# Fitting a minibinder to a Caldisphaera DUF309 protein

The surface that this binder covers is a patchwork of strands, loops and helices, with nonpolar side chains and exposed backbone lying among charged groups. It belongs to a DUF309 domain-containing protein from Caldisphaera, and the binder is a helical miniprotein of 72 residues.

Target sequence: MDRALYIIENNKYSVSDLDRLKERLMDLGCPHGIRISITHIEVVVFCKDSKIIRDKITKALGSRIIDVFIGEPEVKEGKELSNFIDFLDNELFWLAHTFMETPWKNHNDKRLQSLVLYAGALAKAQENELKASLNLLNMAKDFGAEELIDLNCAKKQIDLILKNKRTNASSCLNLEKIRELLRN

Starting binder: SDDERAIRLLKDVGESDNPDDHPKEALEEWIKVVEESEWYRNRIKIKGIKGMTVEETIELIKKALKKRLEKK

Modelled complex:
Amino acid sequence: MDRALYIIENNKYSVSDLDRLKERLMDLGCPHGIRISITHIEVVVFCKDSKIIRDKITKALGSRIIDVFIGEPEVKEGKELSNFIDFLDNELFWLAHTFMETPWKNHNDKRLQSLVLYAGALAKAQENELKASLNLLNMAKDFGAEELIDLNCAKKQIDLILKNKRTNASSCLNLEKIRELLRN
Amino acid sequence: SDDERAIRLLKDVGESDNPDDHPKEALEEWIKVVEESEWYRNRIKIKGIKGMTVEETIELIKKALKKRLEKK
């Protein structure tokens, strides 16, 4: 079984439209999820990537697929932080979350878990789940988030997502401290 | 409860919407995906339930999905 993440151009939908778009996707015939950013819509499916699936998604959303990610994201040694920043800057928060899981486990440092939770909180906001989003951010405090993340800044990013506005999520990071944790 | 923990974990590792919102055909495929998917196994290894093996966790999730399938 494959996992495919489709990135779809977003011309007019906000997070408040999420439930309506979910209804249009009910006939995919496989497990799926949806997230909304100001610049794109994410549809994840747990079935084989195919023309049938892509056509159903584009018809349901009325927009074209602009990128596809198949399977596990590759974590390249030495590129962990720069790739994480790139995902945050493009509002690909679930990819950022999944990408950071491996460095967190490899370094066995709970402070890196706070980065995973931050990206997860942003992704939950894109799923219109404010309560879940804030809970993940609160959990990050237990793992030393204050060293790596400006939590007031992070809460502002969650609010921006829910208001269908562009985030600056990487600006909340203490990049020097994160770089130090990732250095061998 | 075990059911609530299973559904929460399924949503977290699977990136998927609430299984209550999915029709019968999707739930049937979901059970197969959880059993067969390398993605799910890798995510469960990373962030599974404390005190459970990967196999025990998969069975817990399958049980939760089958419960919802029976309601359809």

The binder meets the target mainly through its second and third helices and the loop following its first. Each variant is made from the running best, initially the starting design, and compared with it. All structures and outcomes here are computed predictions, and none has been checked by experiment.

## E15M+H22Y+R43H

What happens when two loop residues and one in helix 3 change together? Computed binding drops sharply. In the starting binder, E15 forms salt bridges with target R3 and R35, H22 rests against target H32, and R43 pairs with target E72 and E101. The variant cannot be placed reliably. Lost charge pairing is a plausible cause, but the three effects cannot be separated.

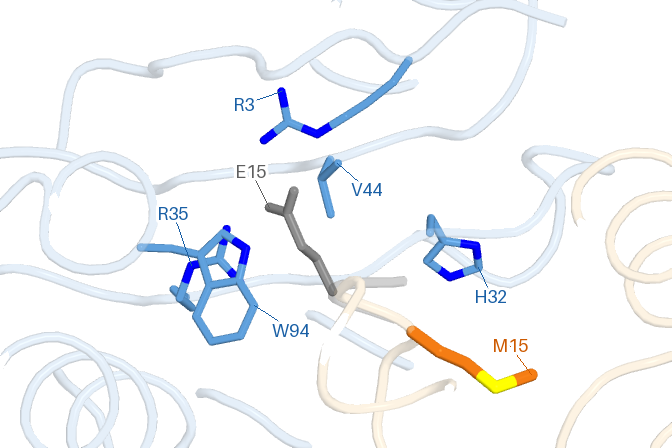
E15M overlaid on the earlier pose, with the old side chain gray, the new one orange and target R3, H32, R35, V44 and W94 blue. Each close-up shows one of several predicted models, with close polar atoms joined by dashes; some don't hold up in repeat predictions, and the text doesn't count them.

## K47L

Can leucine stand in for this lysine in helix 3? The mutation is predicted to impair binding. Binder K47 makes a hydrogen bond to target H97 and a salt bridge with target E101. Leucine's side chain can do neither, which may be why the variant finds no dependable pose.

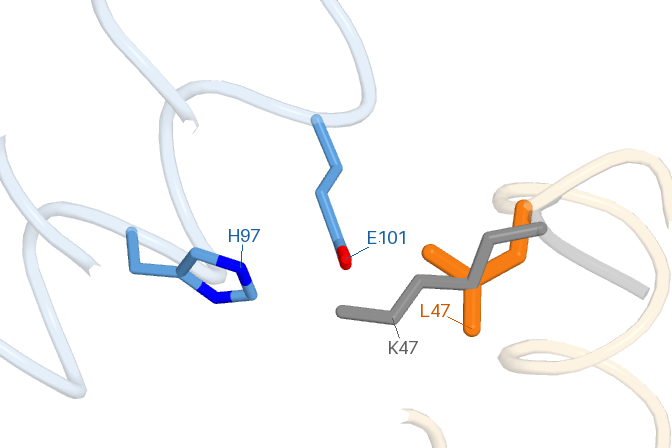
K47L overlaid on the earlier pose, beside target H97 and E101.

## D17S

What does trading a loop aspartate for serine do? Predicted binding is much stronger, and this variant becomes the running best. Binder D17 has a salt bridge with target K22 and a backbone hydrogen bond with target H32, whereas S17 simply lies against H32.

The gains appear next door: binder E15 adds a backbone hydrogen bond with target R35, and binder S16 bonds to target K124 and E127. A smaller, neutral residue may let the loop settle better, outweighing the lost bonds and some lost packing by helix 2.

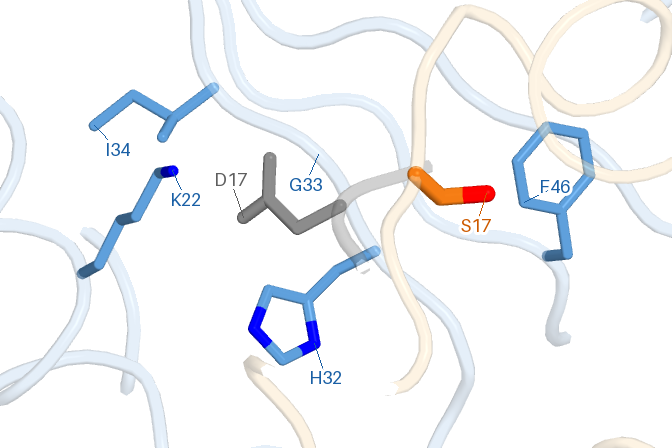
D17S with target K22, H32, G33, I34 and F46.

## W30F+V33I+I46E

How do two nonpolar swaps in helix 2 fare alongside a new charge in helix 3? The variant ranks far worse. In the running best, binder W30 and V33 lean on target P31, while binder I46 lies along target E101 and K105. No trustworthy pose emerges afterward, so the contacts cannot tell us which mutation is responsible.

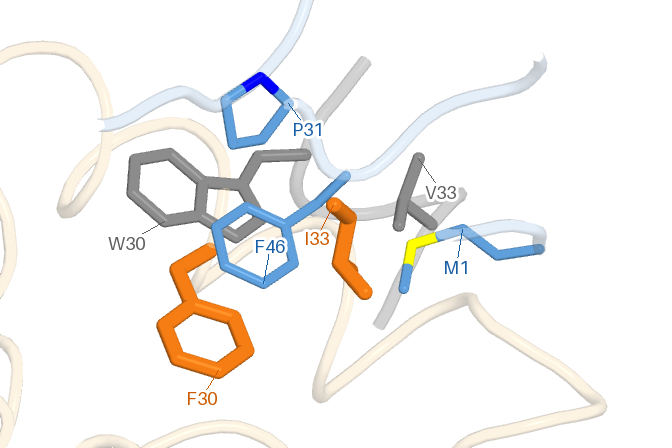
V33I and W30F near target M1, P31 and F46.

## S16G+P23S+I46E

And if I46E comes with two loop mutations? Computed binding goes up substantially, and all three join D17S in the running best. Binder G16 gives up serine's hydrogen bonds to target K124 and E127, and binder E46 only grazes target T102 and K105. Meanwhile, binder S23 replaces proline's packing against target M26 with a hydrogen bond to that residue's backbone.

Elsewhere, binder S17 gains a bond to the backbone of target H32, and binder A26 settles against target G29 and C30. The salt bridges from binder E15 to target R35 and binder R43 to target E101 disappear. A closer fit to the target's backbone may repay these losses, though no single mutation can take the credit.

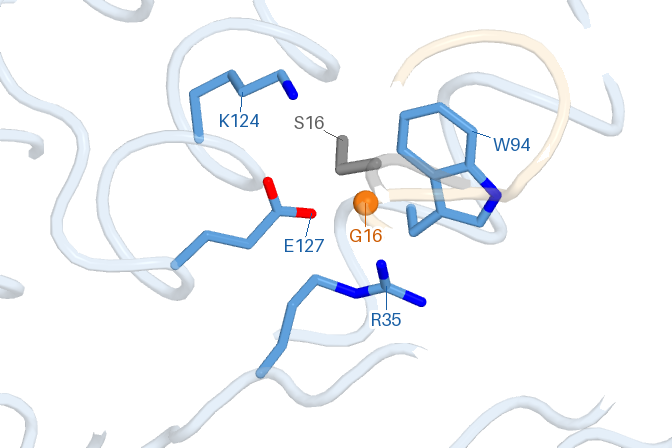
S16G with target R35, W94, K124 and E127.

## H22F

Is one aromatic ring as good as another at this loop position? Phenylalanine is predicted to diminish binding greatly. Binder H22 sits against target P31 and H32 and makes hydrogen bonds with H32, including its backbone. Phenylalanine lacks the ring nitrogens, and the variant has no reliable placement, suggesting that histidine's polarity or compact shape matters.

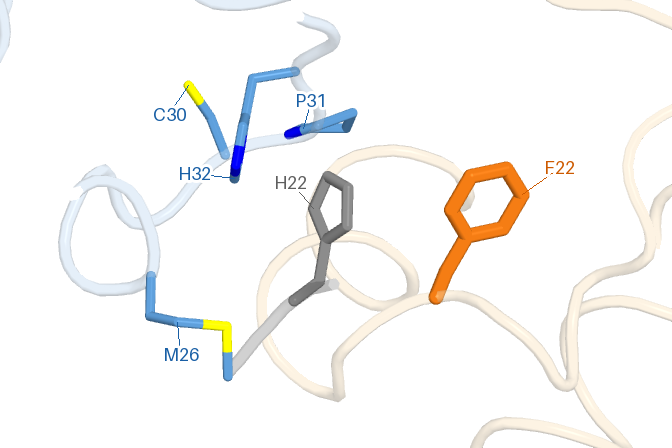
H22F overlaid on the earlier pose, near target M26, C30, P31 and H32.

## W30F

What does this helix 2 mutation do by itself? Predicted binding is far weaker. Both tryptophan and phenylalanine touch target P31, and binder V33 even regains contact there. However, binder H22 loses a hydrogen bond to target H32. The larger ring may help position the neighboring loop, although such modest contact changes explain the large drop only partly.

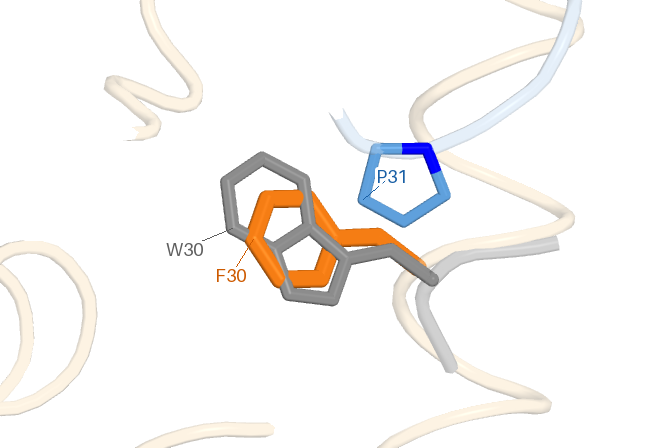
W30F beside target P31.

## D21Y

Suppose a loop aspartate becomes tyrosine: which way does the prediction move? Computed binding goes down. Binder D21 forms a salt bridge with target K22. Tyrosine still touches K22 and also reaches target E23, but the added surface apparently does not compensate for the missing charge.

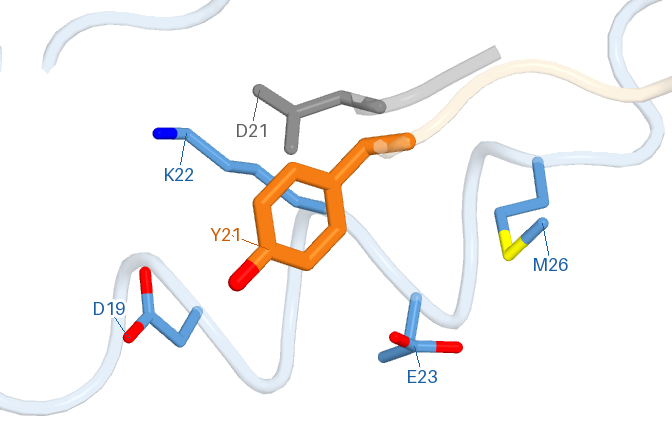
D21Y with target D19, K22, E23 and M26.

## S23I

How does isoleucine serve at loop position 23? It ranks far worse than serine. Binder S23 hydrogen-bonds to the backbone of target M26, while isoleucine offers that residue only nonpolar contact, as the original proline does. This suggests that a small polar side chain suits the site.

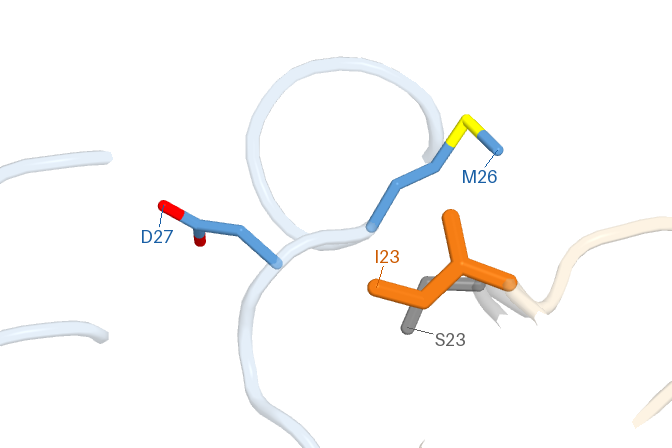
S23I beside target M26 and D27.

## E15M

What follows when this loop glutamate alone becomes methionine? The mutation is predicted to impair binding severely. Binder E15 pairs with target R3, hydrogen-bonds to target W94, and nestles against target V44, F46 and W94. Methionine could in principle supply packing, but not the charge, and no convincing pose results. The carboxylate therefore looks like an anchor.

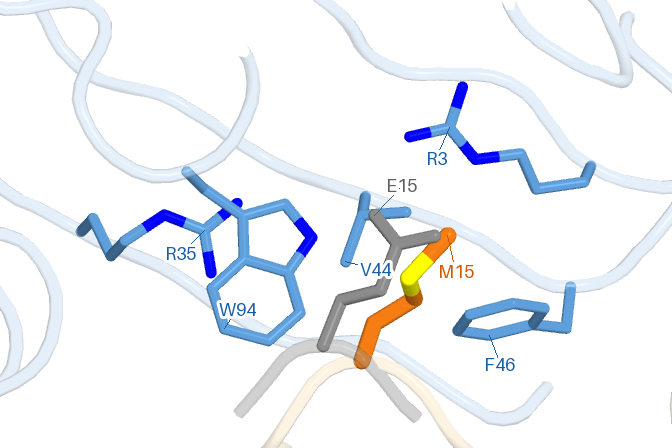
E15M overlaid on the earlier pose, among target R3, R35, V44, F46 and W94.

## G16L+S17Q+H22F

What comes of enlarging three loop residues at once? Computed binding falls steeply. In the running best, binder G16 skims the surface, S17 bonds to the backbone of target H32 and G33, and binder H22 also bonds to H32. The variant's placement is uncertain. Crowding may contribute, but H22F is damaging alone, so we learn little about the other two.

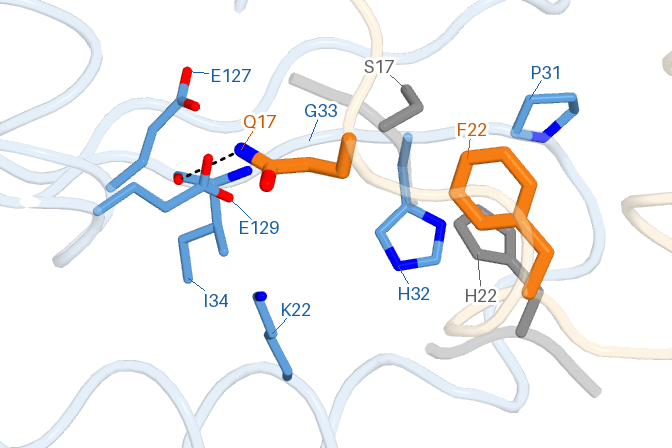
S17Q and H22F with target residues including K22, P31, H32 and G33.

## V13M

What does a longer side chain do in helix 1? Predicted binding becomes much weaker. Valine and methionine alike only brush target F46, so direct contact does not explain it. Farther away, binder W39 loses its packing with target R3, and binder Y40 with target F46, while salt bridges form from binder E15 to target R35 and binder E46 to target K105. Methionine may shift how the helices sit together.

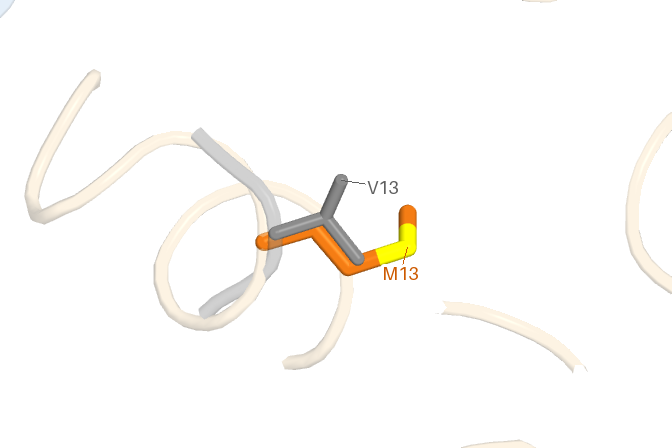
V13M, with no target residue near enough to be drawn.

## W39R

Can arginine take tryptophan's place in helix 3? The variant ranks far worse. Binder W39 spreads across target R3, F46 and E72 and hydrogen-bonds to E72. Arginine might pair with that glutamate, but it removes the broad ring and brings positive charge toward target R3. Either could explain the lack of a well-defined pose.

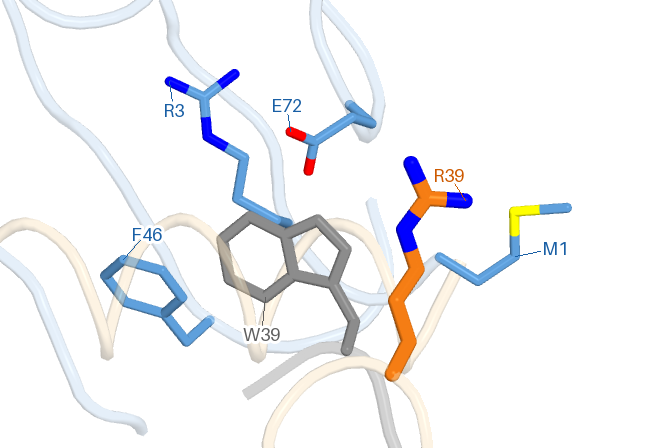
W39R overlaid on the earlier pose, near target M1, R3, F46 and E72.

## S17L+H22Y+S23T

How does the loop respond to leucine, tyrosine and threonine together? The combination is predicted to diminish binding sharply. Binder L17 trades serine's bonds to the target backbone for packing against target P31, H32 and F46. Binder Y22 keeps the bond to the backbone of H32 but loses histidine's other bonding there, and binder T23 hardly reaches target M26. The salt bridge from binder D21 to target K22 also goes. Together, the new nonpolar contacts seem a poor exchange for the polar ones.

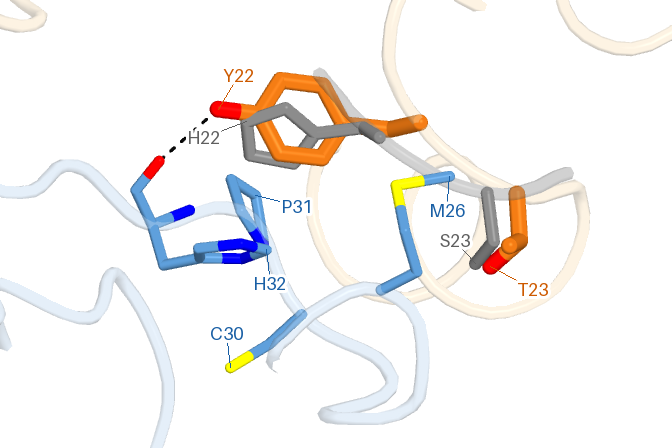
H22Y and S23T with target M26, C30, P31 and H32.

## S17L+N18Q+E29M

What if S17L comes instead with mutations at its loop neighbor and in helix 2? Computed binding is again far lower. Binder L17 makes the same trade of hydrogen bonds for packing, Q18 loses asparagine's faint contact with target H32, and binder M29 touches target C30 and P31 as glutamate does. Binder E15 also slips off target V44. Suspicion falls on the shared S17L, but no variant isolates it.

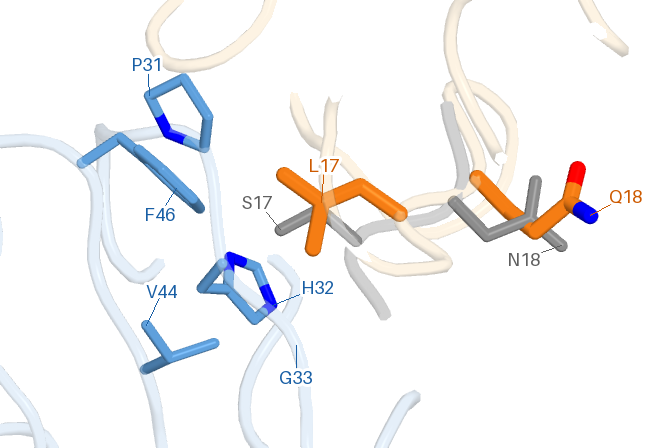
S17L and N18Q with target P31, H32, G33, V44 and F46.

## G16Q

What happens when the loop glycine acquires a long polar side chain? Predicted binding is much weaker. Glycine has only glancing contact with the target, and glutamine does little more than graze target H32 and G33. Binder S23 gains a backbone hydrogen bond with target M26, and binder R43 regains its salt bridge with target E101, so the contacts do not account for the decline. Perhaps the loop benefits from glycine's small size or backbone freedom.

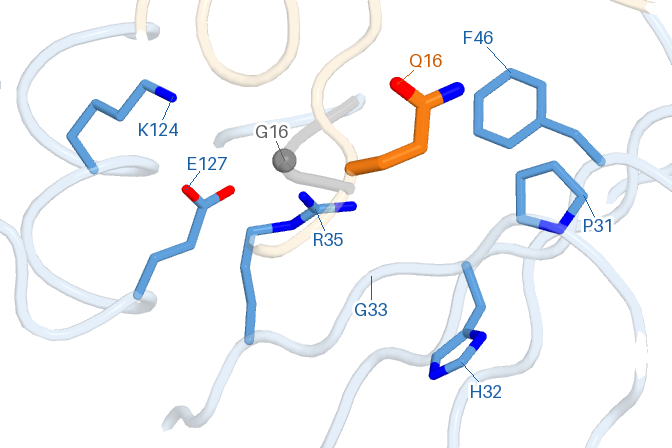
G16Q with target residues including H32, G33, R35, K124 and E127.

## The resulting design

The best design overall carries S16G+D17S+P23S+I46E. It ranks far better than the start, and its interface is predicted with confidence.

Final binder: SDDERAIRLLKDVGEGSNPDDHSKEALEEWIKVVEESEWYRNRIKEKGIKGMTVEETIELIKKALKKRLEKK

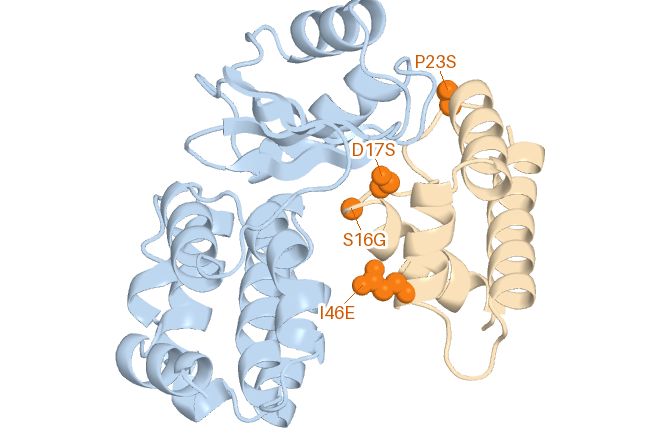
The whole final complex, with the target pale blue, the binder pale orange and the side chains that differ from the start as orange spheres.

## What this target wants from a binder

The predictions favor a loop that follows the target's backbone around M26, H32 and G33. In the binder, that means small residues at 16, 17 and 23, here glycine and two serines, with a hydrogen-bonding histidine at 22. Acidic residues are favored at binder position 15, facing target R3 and W94, and at 21, facing target K22.

On the binder's helices, the predictions favor tryptophan at 30 against target P31, tryptophan at 39 across target R3, F46 and E72, and lysine at 47 opposite target E101. Binder A26, E29 and Y40 add modelled packing, though none is varied alone.

They disfavor extra bulk in the loop, nonpolar replacements for its polar anchors or for binder K47, and methionine in place of binder V13, even though that position scarcely meets the target.